# A nanobody against an iron-sulfur cluster assembly accessory protein

The nanobody covered a patch of strands and neighboring loops on an iron-sulfur cluster assembly accessory protein from Clostridia, where exposed aromatic rings lay among acidic and basic side chains. All structures here were modelled, and each statement about binding is a prediction from those models, with nothing measured.

Target sequence, possibly a single domain of the protein: MEFTFDEKAKNALNELIENSSEEYVRIKVFYGCGRPAYDLYPDFKSDEDEEVIISGIKFVVNKKDVRACNKLEIKYDKEVFNKGFYIRDLD

Starting nanobody: QVQLVESGGGLVQAEGSLRLSCLVSGDWLGVHVMGWYRQAPGKQREFVARIDDEGRIRYADSVRGRFTISKDNSKKTLYLQMGSLQPEDTAVYYCRLIGFAIYWGQGTQVTVSS

Backbone model:
Amino acid sequence: MEFTFDEKAKNALNELIENSSEEYVRIKVFYGCGRPAYDLYPDFKSDEDEEVIISGIKFVVNKKDVRACNKLEIKYDKEVFNKGFYIRDLD
Amino acid sequence: QVQLVESGGGLVQAEGSLRLSCLVSGDWLGVHVMGWYRQAPGKQREFVARIDDEGRIRYADSVRGRFTISKDNSKKTLYLQMGSLQPEDTAVYYCRLIGFAIYWGQGTQVTVSS
Repeated sequence: MEFTFDEKAKNALNELIENSSEEYVRIKVFYGCGRPAYDLYPDFKSDEDEEVIISGIKFVVNKKDVRACNKLEIKYDKEVFNKGFYIRDLD
Repeated sequence: QVQLVESGGGLVQAEGSLRLSCLVSGDWLGVHVMGWYRQAPGKQREFVARIDDEGRIRYADSVRGRFTISKDNSKKTLYLQMGSLQPEDTAVYYCRLIGFAIYWGQGTQVTVSS
């Protein structure tokens, strides 16, 4: 799993987890018509998860979703994206 | 908009019980997690319990076996049943919801006297 993010997104991800007991950024995958959609939020790691560490940030993805998370881009911009974060599949 | 309103706090004697409620009002999209945090005077806010949209539950070690988190989706209400309360459980208890954004309630005071 390869996640790419710029300095704005990195700072936002670090802020998300700094004040959280959950330590990890969860990548949640939604399947529907067309390409998968993604969300992220603080979570704990479980035995059902695959972990990656990128630029000092700990991510977890459910093992069943790893194929949907091969190459992701994470962007952050409160002016452009409704909830600040935007995630897209680069595959 | 989502708003969280906690209730059920109060003064209780050691070994007593309280049930906290957190009413979710307004519209929201896709709730991932609901939970409880607490902050005692002069201390950092700490995790108490959470429940996710798949029903998976986590507790802080300090409350495991004494507290029970649950939710009622039809009433849009999160609960914390607190048993065997001790003076060290004295804190402001906050409801947190992770959905479209992260939302916090204003908190409810729990005071446990010896």

Numbering ran sequentially along each chain, without an antibody numbering scheme. On the target, the strands presented Lys28, Phe30, Asp39, Tyr41, Pro42 and Asp43, while loops supplied Glu22, Phe44, Asn82 and Lys83. Every replacement was made in the binder, on the best sequence so far, called the working design.

## CDR3 and its surroundings

The variant with Arg96Asn and Phe100Asp, modelled with the target, was seemingly a far weaker binder than the start. Arg96 had formed a salt bridge with target Glu22, and Phe100 had rested against target Asn82 and Lys83. The pair removed a positive charge and an aromatic surface together, and no reliable pose remained to show which mattered more.

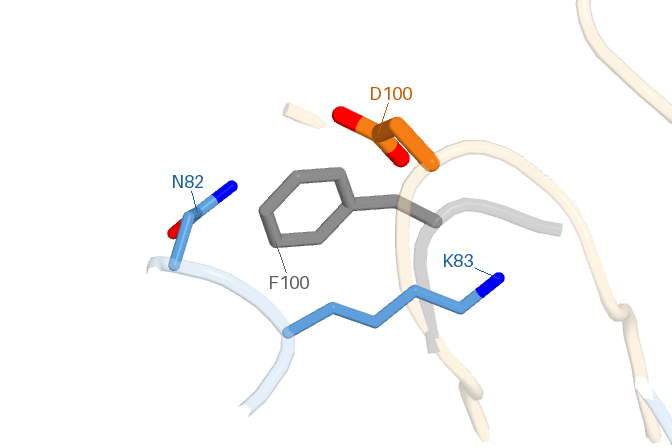
Phe100Asp near target Asn82 and Lys83, with the old side chain gray, the new one orange and target residues blue. Dashes in these pictures mark polar contacts in a single prediction; the discussion ignores those that don't recur across predictions.

Where Glu54Gln, Arg58Trp, Ile98Trp and Phe100Tyr were made, predicted affinity fell steeply. Ile98 had fitted against target Tyr41 and Pro42, and Arg58 against target Phe44, while Glu54 had only grazed target Lys64. The bulky tryptophans may have crowded the interface, but the placement was too uncertain to single out any replacement.

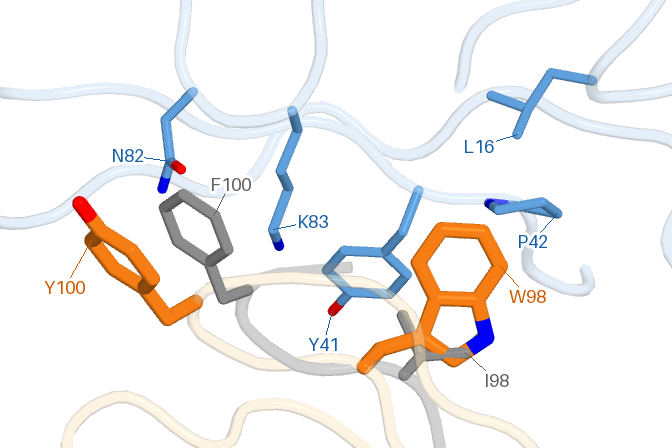
Ile98Trp and Phe100Tyr with target Leu16, Tyr41, Pro42, Asn82 and Lys83.

Predicted binding strength for Ala101Gly was higher than for the starting sequence. Ala101 had made no lasting contact, and the glycine only brushed target Lys83, but its neighbors changed. Phe100 gave up its packing with target Asn82 and gained a backbone-to-backbone hydrogen bond with Lys83, against which Ile102 now also settled. Glycine's conformational freedom probably let CDR3 fit this target loop more closely. This became the working design.

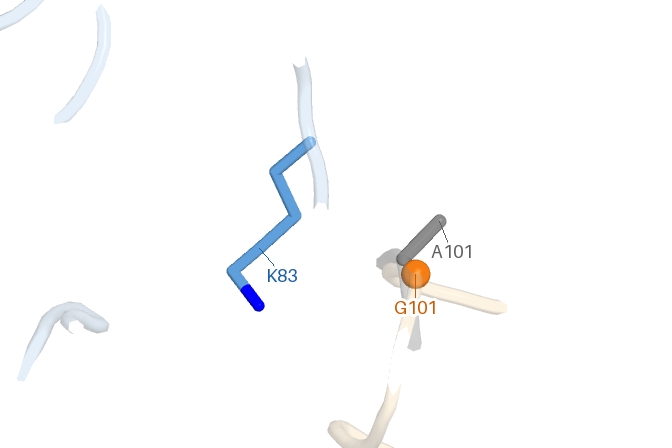
Ala101Gly beside target Lys83.

Gly99His was expected to leave binding about as it was. The backbone of Gly99 had hydrogen-bonded to target Lys83, whereas the histidine lightly touched target Asp39. Phe100 turned toward target Phe30, Tyr38 and Asp39 and lost its own backbone bond to Lys83. Ile98 also left target Pro42, and Ile102 left Lys83. The new contacts apparently offset the lost ones, and Gly99 was kept.

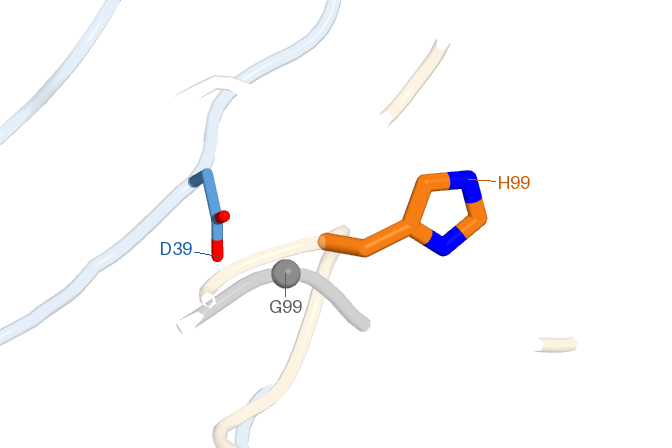
Gly99His beside target Asp39.

## CDR1 and the strand surface

The predicted outcome of Leu29Gln was no real change in binding. Neither side chain held a steady contact with the target, which probably explained why a polar group could stand in for a hydrophobic one. Leu29 stayed.

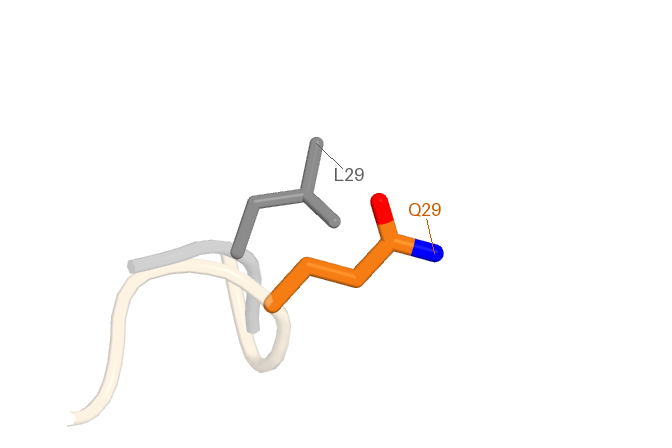
Leu29Gln, with no target residue near enough to be drawn.

His32Phe with Gly101Leu had an unfavorable computed effect on binding. Phenylalanine preserved the histidine's packing with target Phe30 and Tyr41, but its ring could not hydrogen-bond to target Asp39. Leu101 only skimmed target Asn82 and Lys83, while the Phe100 backbone bond to Lys83 and the Ile98 contact with target Pro42 disappeared. Either the lost polar ring or a less flexible CDR3 could have been responsible, and neither replacement was kept.

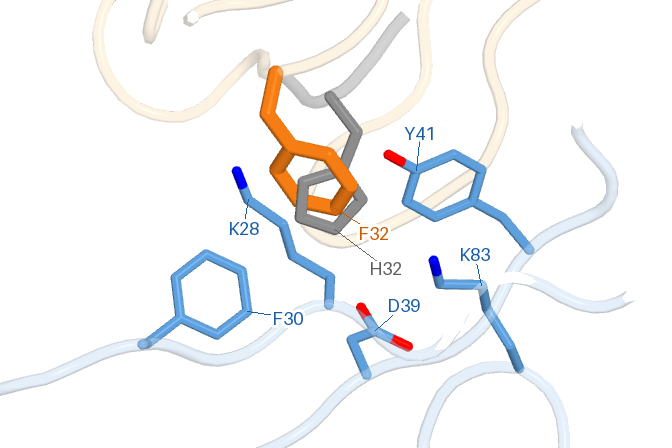
His32Phe with target Lys28, Phe30, Asp39, Tyr41 and Lys83.

## CDR2 and the region around target Asp43 and Phe44

The modelled variant with Arg58Lys and Phe100Tyr seemed no different as a binder. Lysine lay against target Phe44 as arginine had, consistent with their similar long, charged side chains. Tyr100 made only glancing contact with target Asn82 and Lys83, without the earlier backbone bond. The pair was not adopted, though it suggested that Phe100Tyr alone had not caused the earlier steep drop.

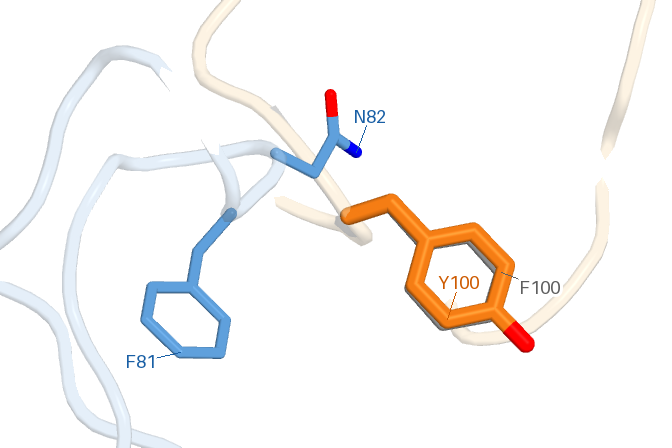
Phe100Tyr near target Phe81 and Asn82.

With Val33Ile and Arg50Tyr, predicted affinity slipped. Isoleucine maintained the valine's contact with target Tyr41. Tyr50 lay against target Phe44 and hydrogen-bonded to target Asp43, where arginine had formed a salt bridge. Trading a charge pair for a neutral bond was a plausible cost, although the extra bulk at position 33 was not tested separately. Both were dropped.

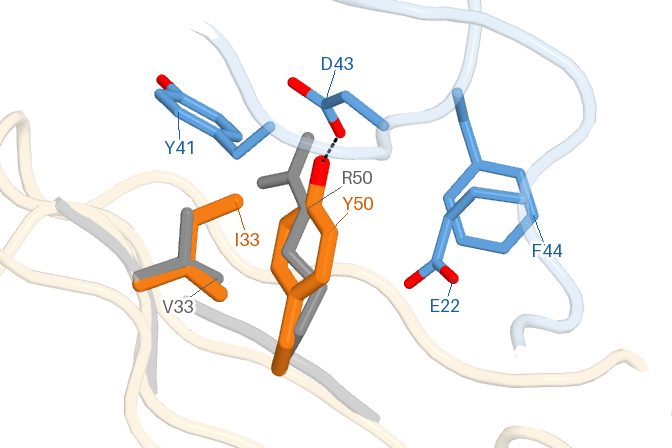
Arg50Tyr and Val33Ile with target Glu22, Tyr41, Asp43 and Phe44.

Computed binding strength for the combination of Asp53Lys, Arg58Val, Phe100Arg and Ile102Tyr was far below that of the working design. Asp53 had paired with target Lys28, Arg58 had lain against target Phe44, and Phe100 and Ile102 had engaged target Lys83. New positive charges near both target lysines could have been repulsive, but the model gave no dependable arrangement in which to check this.

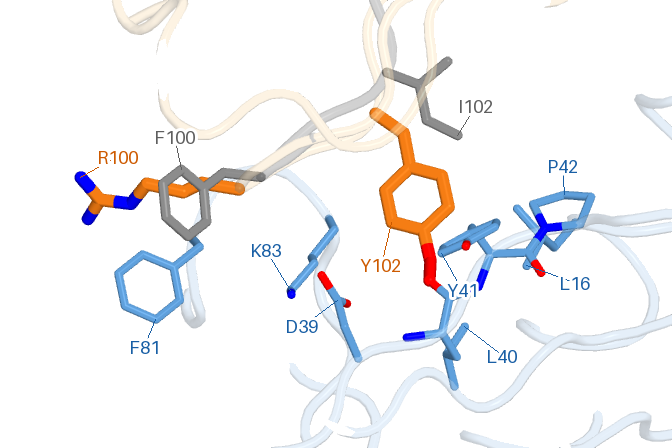
Ile102Tyr and Phe100Arg with target residues including Tyr41, Pro42, Phe81 and Lys83.

Glu54Tyr was expected to weaken binding. In the working design, Glu54 formed a salt bridge with target Lys64, which the neutral tyrosine scarcely reached. Arg50 gained contact with target Phe44, but Phe100 lost its backbone bond to target Lys83. In this setting the ring apparently found too little to make up for the lost charge pair, and it was not adopted.

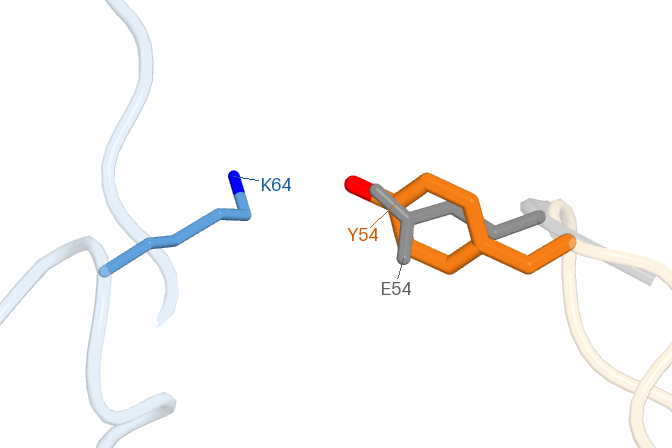
Glu54Tyr beside target Lys64.

The predicted outcome of Gly30Ile, Val33Ala, Glu54Tyr and Arg58Asn together was a gain in binding. This time Tyr54 lay against target Lys28. Ala33 gave up the contact with target Tyr41, Asn58 still met target Phe44, and Ile30 had no steady partner. Elsewhere, His32 gained a hydrogen bond to Lys28, and Arg50 gained packing and a salt bridge with target Glu22, while the Phe100 backbone bond and Ile102 contact with target Lys83 were lost.

The smaller side chains at 33 and 58 may have let the binder settle differently, but no single replacement could be credited. Since Glu54Tyr had fared worse alone, its value may have depended on its neighbors. All four entered the working design.

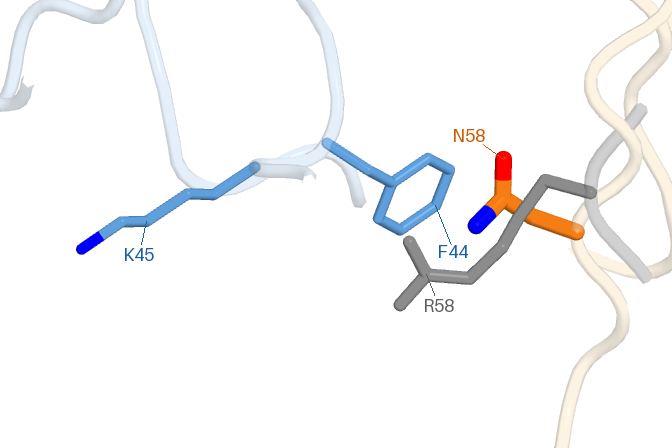
Arg58Asn with target Phe44 and Lys45.

Arg56Lys had essentially no computed effect on binding. Arginine had rested on target Ser46, and lysine instead formed a salt bridge with target Asp43. Both placed a positive charge near target Arg26, so the replacement seemed to exchange one contact for another without relieving that possible repulsion. Arg56 was retained.

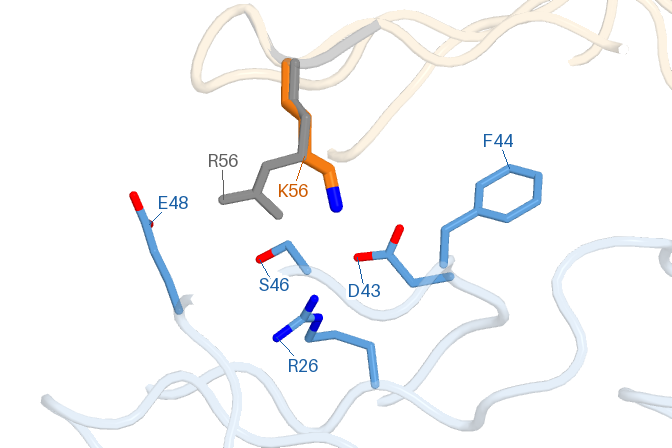
Arg56Lys with target Arg26, Asp43, Phe44, Ser46 and Glu48.

## The rim and center of the interface

The variant with Trp28Ile and Gly55Asp, modelled in complex, was seemingly a stronger binder. Neither position made steady contact with the target before or after. However, binder Ile30 now lay against target Phe30, Ile102 returned to target Lys83, and Phe100 exchanged its packing on that lysine for a hydrogen bond from its backbone. The effect was presumably indirect, perhaps through loop shape, and the contacts did not reveal which replacement produced it. Both were carried forward.

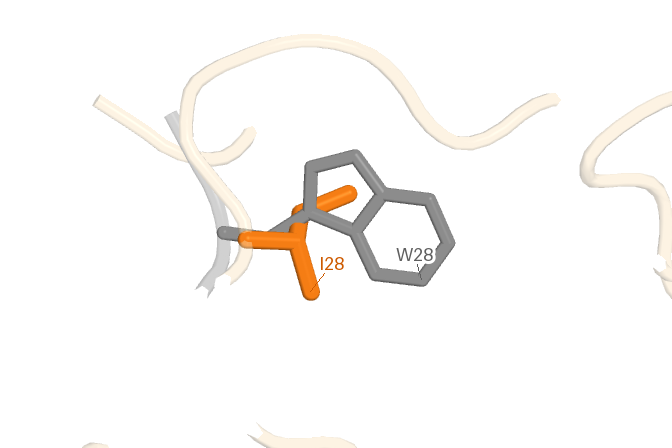
Trp28Ile, with no target residue within drawing range.

Where Arg50Tyr, Tyr54Phe, Asn58His and Arg96Ser were made, predicted affinity dropped sharply. Arg50 had been bridging target Glu22 and Asp43, hydrogen-bonding to the backbone of target Pro42 and lying against target Phe44. Arg96 had also paired with Glu22. The binder could no longer be placed reliably, and removing both arginines from this acidic patch seemed a likelier cause than the changes at 54 and 58.

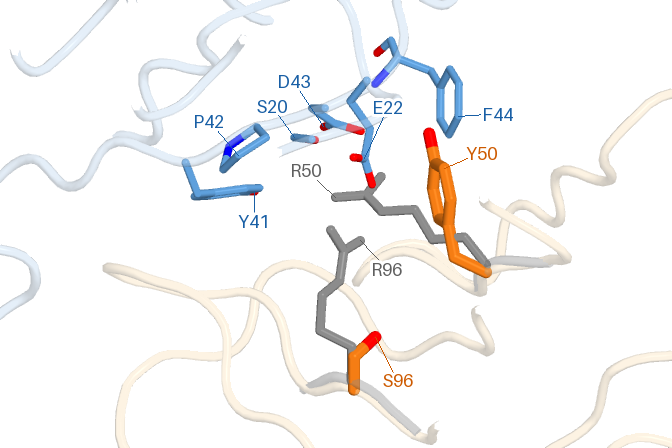
Arg50Tyr and Arg96Ser, overlaid on the earlier design's pose, with target residues including Glu22, Pro42, Asp43 and Phe44.

Modelled binding strength for Asn58Tyr was lower than for the working design. Tyrosine met target Phe44 just as asparagine had. Phe100 gained packing with target Lys83 but left target Asn82, Gly99 lost its backbone bond to Lys83, and Arg56 came away from target Ser46. The broad ring may have shifted the binder, so pairing one aromatic with another brought no net benefit. Asn58 stayed.

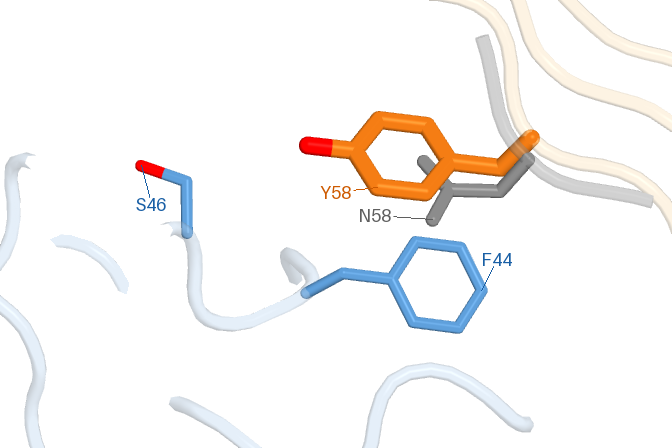
Asn58Tyr with target Phe44 and Ser46.

Arg50Tyr with Tyr54Trp was expected to weaken binding greatly. Tyr54 had only brushed target Lys28 and Lys64, whereas Arg50 had held salt bridges to target Glu22 and Asp43 that tyrosine could not reproduce. This pointed toward position 50, although crowding by tryptophan could not be excluded, since the model settled on no trustworthy pose.

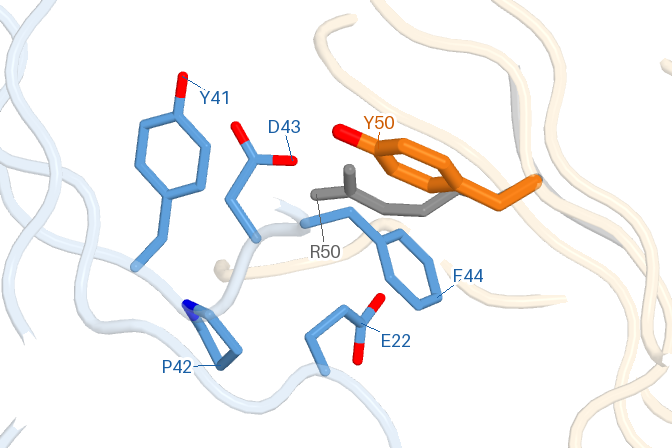
Arg50Tyr, overlaid on the earlier design's pose, with target Glu22, Tyr41, Pro42, Asp43 and Phe44.

The computed outcome of Ile30Val was no appreciable change in binding. Both branched, hydrophobic side chains rested against target Phe30, so the additional carbon of isoleucine appeared dispensable. The working design kept Ile30.

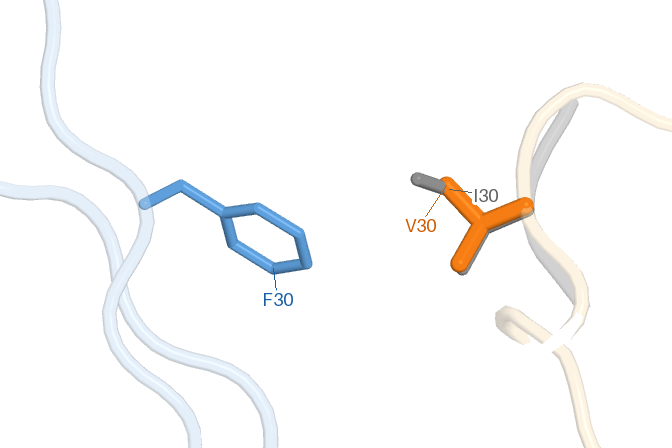
Ile30Val against target Phe30.

The predicted effect of Arg50Thr on binding was strongly unfavorable. Short, neutral threonine offered neither the reach nor the charge with which arginine had joined target Glu22, Pro42 and Asp43, and no credible pose was found. As a lone replacement, it gave the clearest evidence that the modelled interface depended on Arg50.

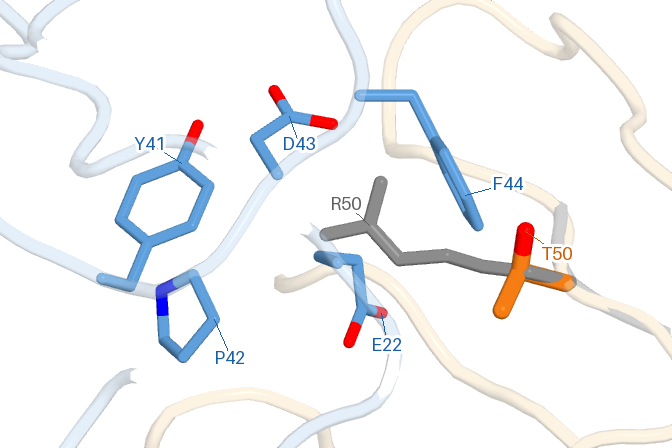
Arg50Thr, overlaid on the earlier design's pose, with target Glu22, Tyr41, Pro42, Asp43 and Phe44.

The variant with His32Arg, Tyr54Trp, Gly99Tyr and Ile102Gln seemed a much weaker binder in the model. His32 had hydrogen-bonded to target Lys28 and Asp39 while nestling against target Phe30 and Tyr41. Gly99 had bonded through its backbone to target Lys83, and Ile102 had covered target Pro42 and Lys83. Arginine near Lys28, added bulk at 54 and 99, and a polar group at 102 were all possible costs, which the uncertain placement could not separate.

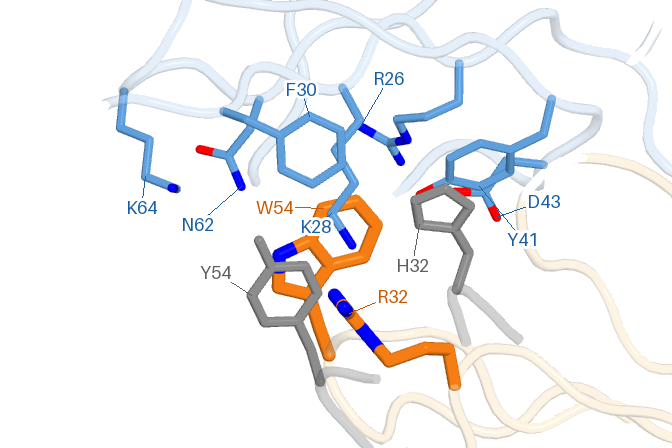
His32Arg and Tyr54Trp, overlaid on the earlier design's pose, with target residues including Lys28, Phe30, Tyr41 and Lys64.

## What this target wants from a binder

The best design overall carried Trp28Ile, Gly30Ile, Val33Ala, Glu54Tyr, Gly55Asp, Arg58Asn and Ala101Gly. It was predicted to bind far better than the start, with a confidently modelled interface.

Final nanobody: QVQLVESGGGLVQAEGSLRLSCLVSGDILIVHAMGWYRQAPGKQREFVARIDDYDRINYADSVRGRFTISKDNSKKTLYLQMGSLQPEDTAVYYCRLIGFGIYWGQGTQVTVSS

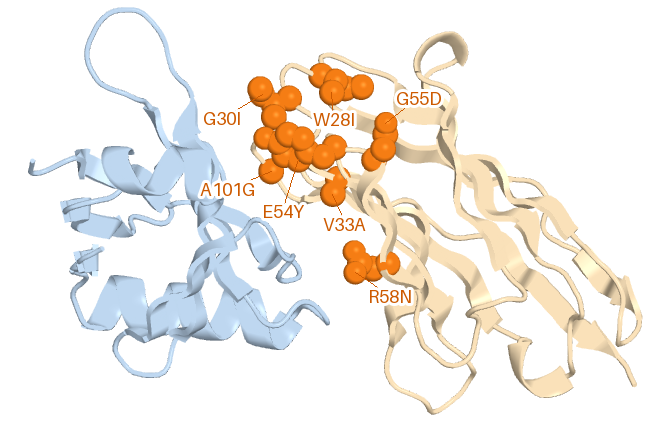
The whole final complex, with the target pale blue, the binder pale orange and side chains that differ from the start as orange spheres.

The predictions favored long, positive side chains facing target Glu22 and Asp43. Binder Arg50 had the firmest support, with Arg96 and the hydrogen bond from Tyr37 also engaging Glu22, and either arginine or lysine serving at 56. On the strands, they favored a ring able to hydrogen-bond at 32, as histidine did with target Lys28 and Asp39, and an acid at 53 opposite Lys28. Positions 32, 53 and 96 were changed only in combinations, so their individual importance remained an inference.

Hydrophobic contacts in the preferred model came from isoleucine or valine at 30 against target Phe30, Ile98 against target Tyr41, Ile102 against target Pro42 and Lys83, and Phe47 against target Phe44. The predictions also favored glycine at 101, probably for flexibility, with the backbone of Gly99 and Phe100 hydrogen-bonding to Lys83. They argued against removing the arginines from the acidic patch, putting an aromatic ring at 58 and, more tentatively, adding positive charge beside target Lys28 or Lys83.